The target is an HPr domain-containing protein from Spirochaetota.

Target sequence: MVKGTARVTNTKGIHARPSAEIALFAKSVKSTIVLNYDGKTSNPINVLQTIVLEMFEGSEIEIVVTGEDEVEVLEKMKMLISKKYDFA

Starting minibinder: SNIYELVEMAKNAGDDPEGQLDFMVEFSKHLALKYAGDEEFGRMFDEVAKIKSFRAKGRRLMEVLKEVVRKHPKEKRLVHFLNALMPVLGELMQ

The predicted pose of the binder on its target:
């Protein structure tokens, strides 16, 4: 089990498109991923389970990954959460 | 419903379109009440939840979401998350 944090930098936060990209990745790995934010816990394999976290620009997200590929998955999740999706 | 119940509802819906639509109705109500304190839209979302037809419920939800955004254009977080739900709802209704 590994833990890390990532800060949301996307101006509109983690809305439908970022959540879908995160879900696509989360479905492709063997590790279990848990996101913690503002007292809420969710698995990002589903767009709605990610959107319900209400992640805004500047949100600090705890990422907990458990599995064979947990270190690589954690680093990719940090990148996906902190990525800029909206450039306008 | 409180936010922890909404998290479980999203989890339990999984890939079920009817469950996902029901979650989006309840989550929209949560957002309208939390960020704008708008009890009128809270009641409108309750009426949407009573609609039996999947297609009619989805169309009505989209209409009410647009009305909330038009009424509360300066509530940035509310507008942000309602605009985030609209593409998800659009895909679900295809």

All structures and changes in binding described here are predicted, not measured.

The first mutant carries Y4N, V7Y and H30R, and its predicted effect on binding is strongly unfavorable. In the starting binder, Y4 grazes the target's G39, V7 rests against its K40 and V52, and H30 hydrogen-bonds to its E54. The mutant cannot be placed reliably on the target. Tyrosine may be too bulky at position 7, but no mutation is tested alone. The starting design remains the running best.

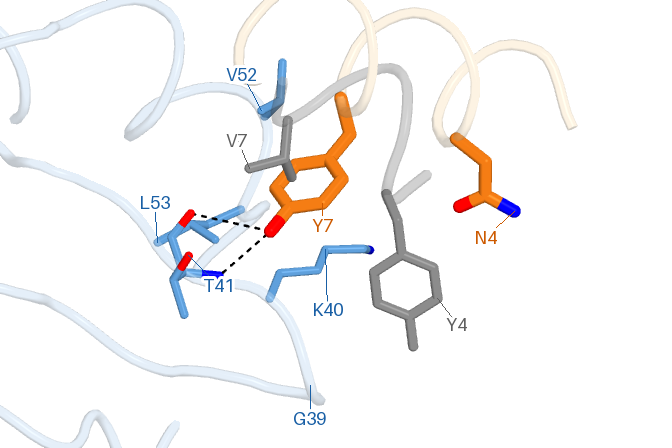
V7Y and Y4N near the target's G39, K40 and V52, with old side chains gray, new ones orange and target residues blue. Each close-up shows one of several predicted models, with close polar atoms joined by dashes; the description keeps to bonds found in a majority of the models.

In comparison to the running best, the binder carrying H30Y, R77K and L85I shows a gain in predicted affinity. Y30, in helix 2, keeps histidine's hydrogen bond to the target's E54, and K77, in helix 5, lies against the target's F56 as arginine did. Position 85 loses a faint contact with the target's I51, while V88 gains one with its L48. Tyrosine's hydroxyl suits a carboxylate partner, though the contacts do not single out a cause. All three mutations are carried forward.

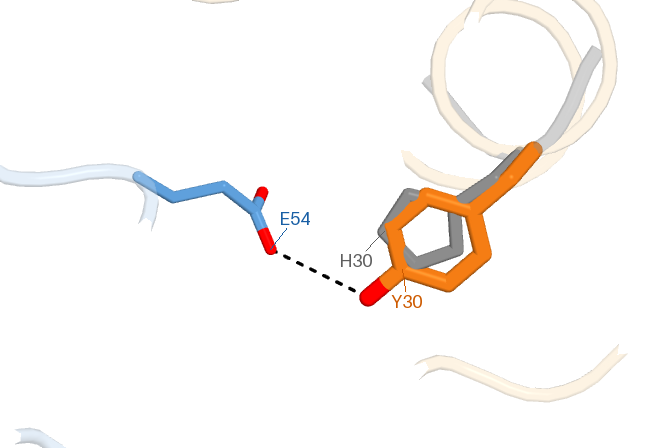
H30Y beside the target's E54.

The A13M and E18K mutant is expected to leave the binder better able to bind. Alanine 13, in helix 1, made no lasting contact, whereas methionine reaches the target's L48. A long, flexible, nonpolar side chain plausibly helps cover that leucine. Position 18 stays off the target before and after, though its charge reversal could matter indirectly. Both mutations join the running best.

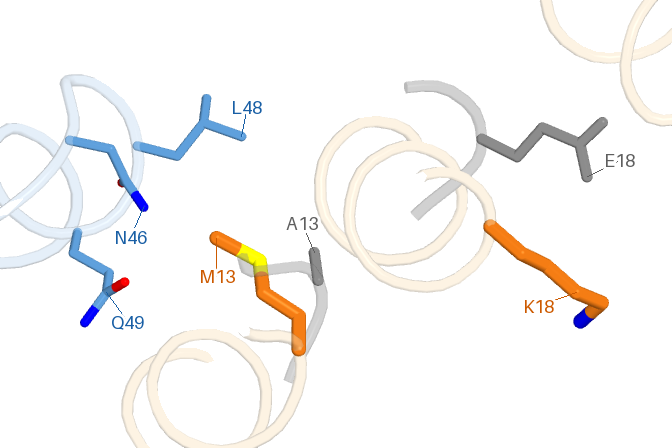
A13M and E18K, with the target's N46, L48 and Q49.

With K11S, F23A and F27Y, the binder is predicted to bind far worse, and no dependable complex emerges. K11 had touched the target's T41, F23 its L48 and V52, and F27 its I51 and V52. Removing one ring and making the other more polar probably weakens the cover over this hydrophobic patch. The mutant is dropped.

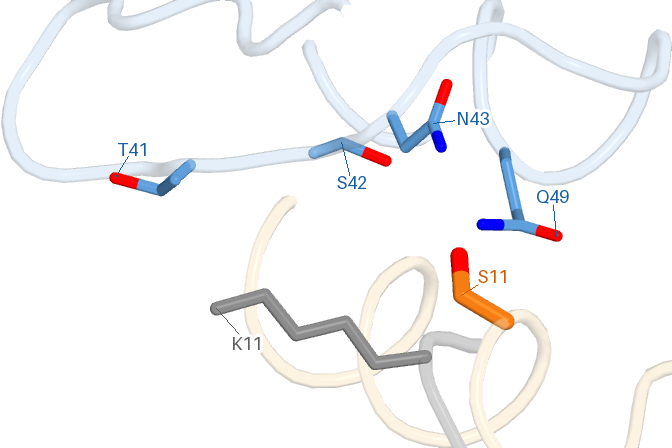
K11S laid onto the earlier design's pose, near the target's T41 and Q49.

Relative to the running best, L33K and L65M make a much poorer binder in the prediction. Neither position, in helix 2 and helix 4 respectively, steadily touches the target before or after, so contacts do not explain the loss. The leucines may support the binder's own fold, and both are retained.

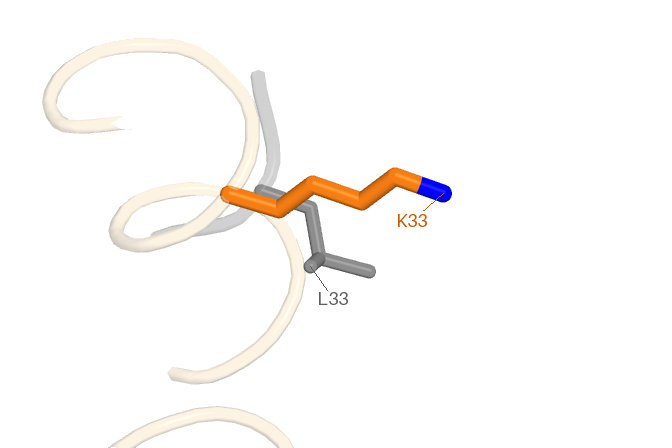
L33K, with no target residue close enough to be drawn.

Within the binder, K11T, Y35R and H80T sharply decrease computed affinity. Y35 had hydrogen-bonded to the target's E54 and leaned on its F56. Arginine makes a salt bridge with E54 but gives up F56, and the binder's Y30 loses E54 as well. T80 only brushes the target's K12, where histidine met K12 and H15, and T11 trades the target's T41 for a faint touch on Q49. A new salt bridge apparently cannot repay these losses, and none of the mutations is kept.

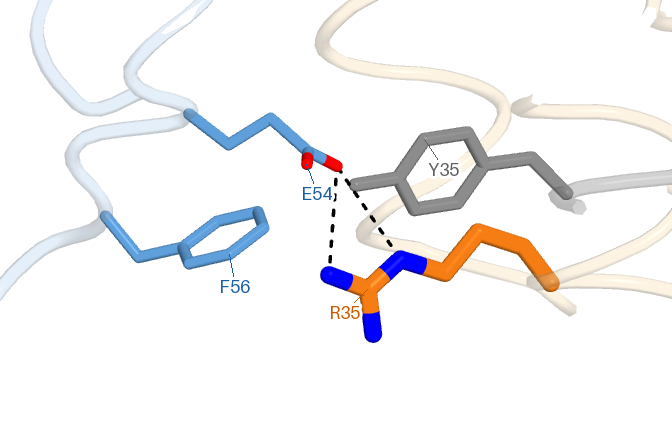
Y35R beside the target's E54 and F56.

The predicted effect of K11R, F27W and Y35H is strongly unfavorable. The original residues met the target at T41, at I51 and V52, and at E54 and F56, respectively, but the mutant's placement is too uncertain to read new contacts. Tryptophan may crowd the hydrophobic patch, and histidine may fall short of tyrosine's reach. The running best stands.

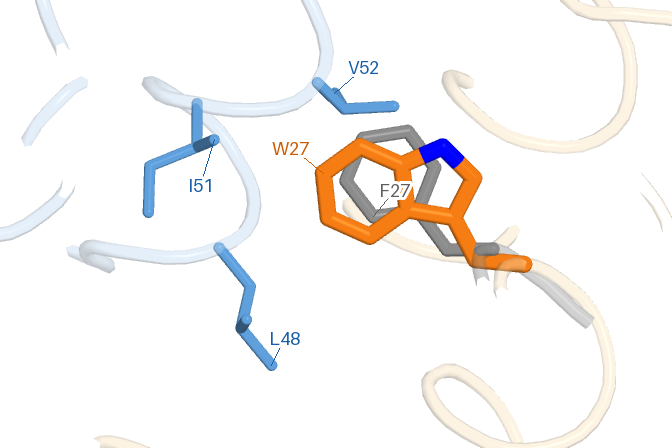
F27W near the target's L48, I51 and V52.

Compared with the running best, the binder carrying A84Q and V88I shows a large loss of modelled affinity. A84, in helix 5, sat against the target's A16 and I51. Glutamine touches H15 and hydrogen-bonds to the backbone of A16, but leaves I51, as does the binder's F81. I88 keeps valine's contacts with the target's V47 and L48. Larger side chains may hold this helix away from the hydrophobic surface, so the extra hydrogen bond need not mean a better fit. Neither mutation is adopted.

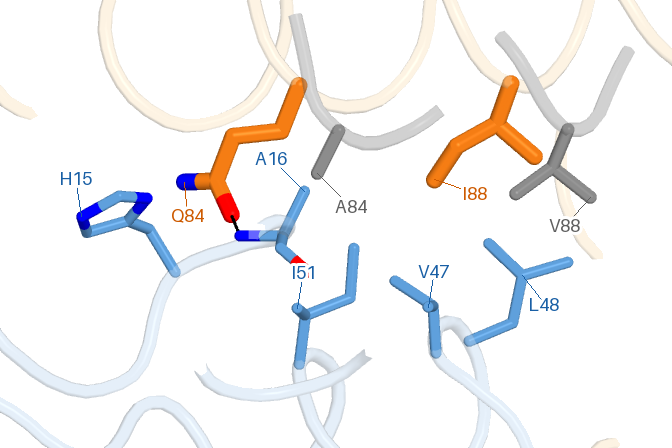
A84Q and V88I, with the target's H15, A16, V47, L48 and I51.

The V7L, P17K and F81L mutant is predicted to be better able to bind the target. L7 meets the target's K40 and V52 as valine did, and leucine generally favors a helix more. Position 17 stays off the target. L81 keeps the target's F56 but sheds phenylalanine's contacts with I51 and E54. With no added contacts to explain it, the gain may reflect a better fit or a steadier helix. This mutant becomes the running best.

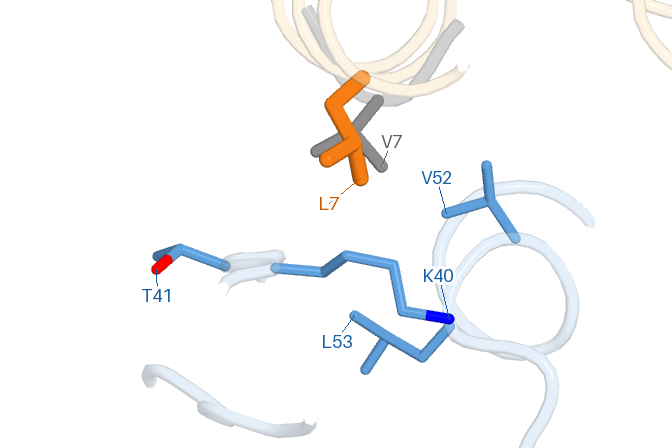
V7L beside the target's K40 and V52.

Next come L7N, L81E and V88L, and the prediction is much weaker binding. N7 retains the target's K40 and V52 and adds a hydrogen bond to the backbone of T41. However, E81 leaves the target's F56, as do the binder's Y35 and K77, and L88 only skims the V47 and L48 that valine sat against. A carboxylate near the target's F56 and acidic E54 is a plausible liability. The mutations are discarded.

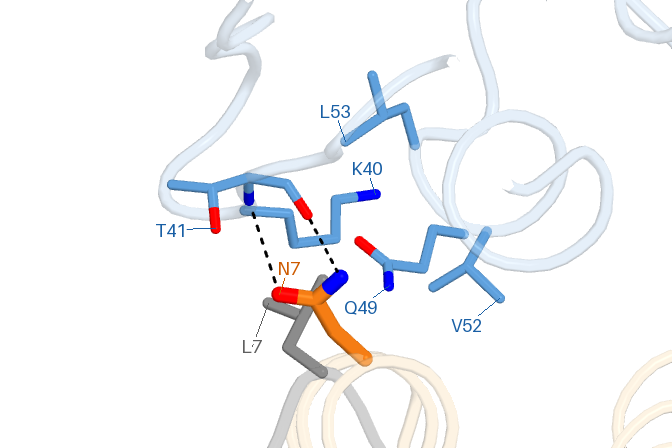
L7N with the target's K40, T41 and V52.

Relative to the running best, Y4E, Y30W and N83V give a far poorer predicted binder. W30 still lies against the target's E54 but lacks tyrosine's hydrogen bond. Positions 4 and 83 lose only slight contacts, with the target's G39 and A16. Since histidine and tyrosine both make the bond from position 30, its loss is a reasonable suspect. Y30 stays, as do Y4 and N83.

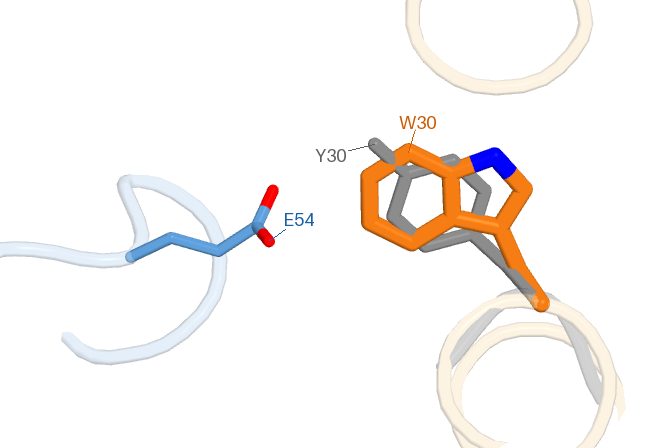
Y30W beside the target's E54.

Together, I3W, L7D and A84W greatly reduce the binder's expected affinity. W3 adds the target's V52 to isoleucine's contact with K40, while D7 abandons both and just grazes T41. W84 spreads from the target's G13 and H15 across to F56 but loses A16. Meanwhile the binder's Y30 loses its hydrogen bond to the target's E54, and its K34 comes near the target's like-charged K40. The bulky rings may shift the whole binder, so touching more residues can accompany a worse fit. The running best is unchanged.

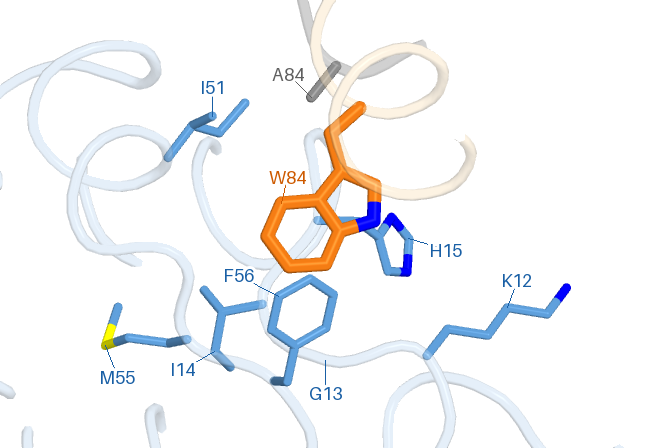
A84W among the target's G13, H15, I51 and F56.

For F27Y, L81T and V88A, the computed effect on binding is heavily unfavorable, with no trustworthy arrangement on the target. F27 had covered the target's I51 and V52, L81 its F56, and V88 its V47 and L48. Each replacement is smaller or more polar, which probably erodes the hydrophobic core of the interface. None is carried forward.

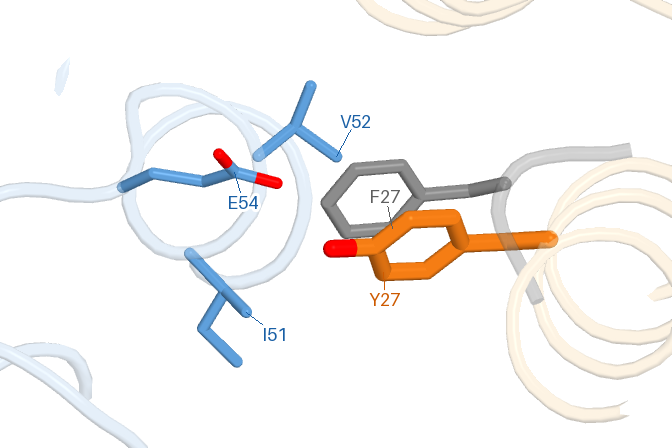
F27Y near the target's I51, V52 and E54.

Against the running best, the binder carrying M13A and L31M shows a steep loss of predicted affinity. Returning to alanine removes the contact between position 13 and the target's L48, and the binder's M24 loses L48 too. M31 drops leucine's marginal contact with the target's E54. This mirrors the earlier gain with A13M and supports a role for methionine, although both comparisons include a second mutation. M13 and L31 remain.

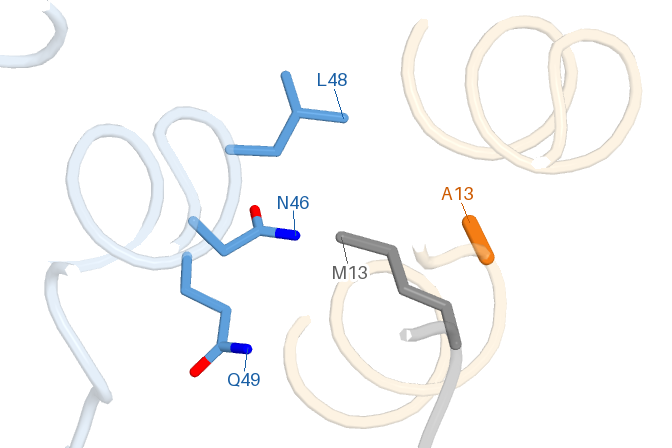
M13A with the target's N46, L48 and Q49.

The A10W, M24F and K77L mutant is expected to be far less able to bind, and its position on the target is unresolved. A10 had lain just beside the target's Q49, M24 against L48 and K77 against F56. Rigid rings may not fit where a small alanine and a pliable methionine did, though losing lysine's charge could also matter. The mutant is set aside.

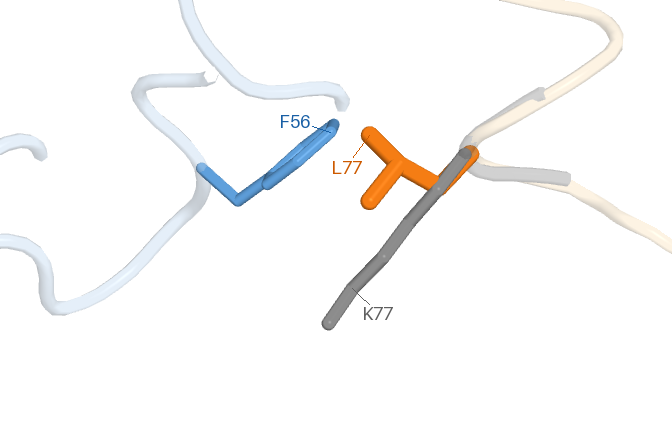
K77L laid onto the earlier design's pose, beside the target's F56.

With L7V, M13L and F27Y, predicted binding is much worse. V7 keeps the target's K40 and V52, but the shorter L13 scarcely reaches its L48. Y27 still covers the target's I51 and V52 and adds hydrogen bonds to E54 and the backbone of I51, while the binder's Y30 loses its bond to E54. The new hydroxyl may simply displace an existing partner. Every mutant containing F27Y fares badly, though never with that mutation alone. These mutations are not kept.

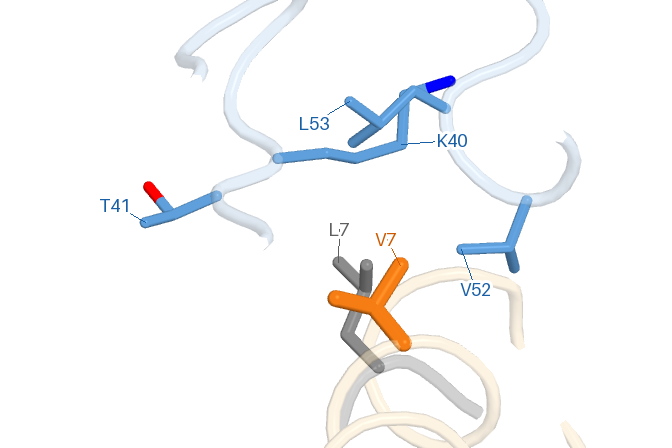
L7V beside the target's K40 and V52.

The best design overall carries V7L, A13M, P17K, E18K, H30Y, R77K, F81L and L85I. It is predicted to bind far better than the starting design, with a confidently modelled interface.

Final sequence: SNIYELLEMAKNMGDDKKGQLDFMVEFSKYLALKYAGDEEFGRMFDEVAKIKSFRAKGRRLMEVLKEVVRKHPKEKKLVHLLNAIMPVLGELMQ

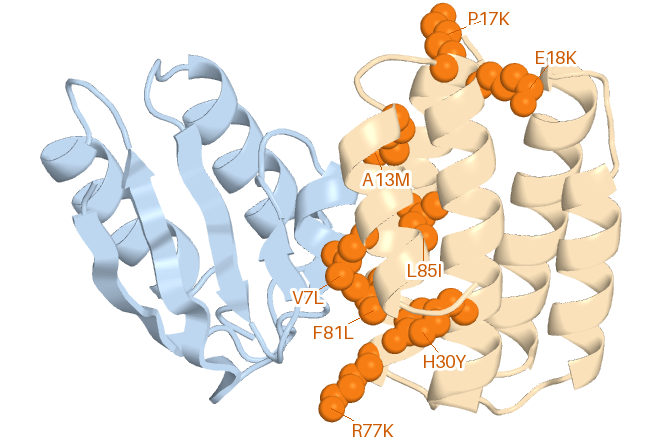
The final complex, with the target pale blue, the binder pale orange and side chains that differ from the start as orange spheres.

The predictions favor a binder that covers the target's helical patch of V47, L48, I51 and V52 with well-fitted nonpolar side chains. On the binder, that means leucine at 7, methionine at 13 and 24, phenylalanine at 23 and 27, a small alanine at 84 and valine at 88, with I85 also meeting I51 in the final model. Beside the patch, the target's E54 is best served by hydrogen bonds from Y30 and Y35 and a salt bridge from K34, and its F56 by contact with Y35, K77 and L81. At the edges, the binder's I3 and H80 meet the target's K40 and K12.

The predictions disfavor designs with extra bulk at 10, 27 or 84, acidic residues at 7 or 81, shorter side chains at 13, or new polar contacts that cost existing ones. Replacing leucines away from the interface can also be costly. Because the mutations came in groups, these preferences are inferences about each position rather than isolated effects.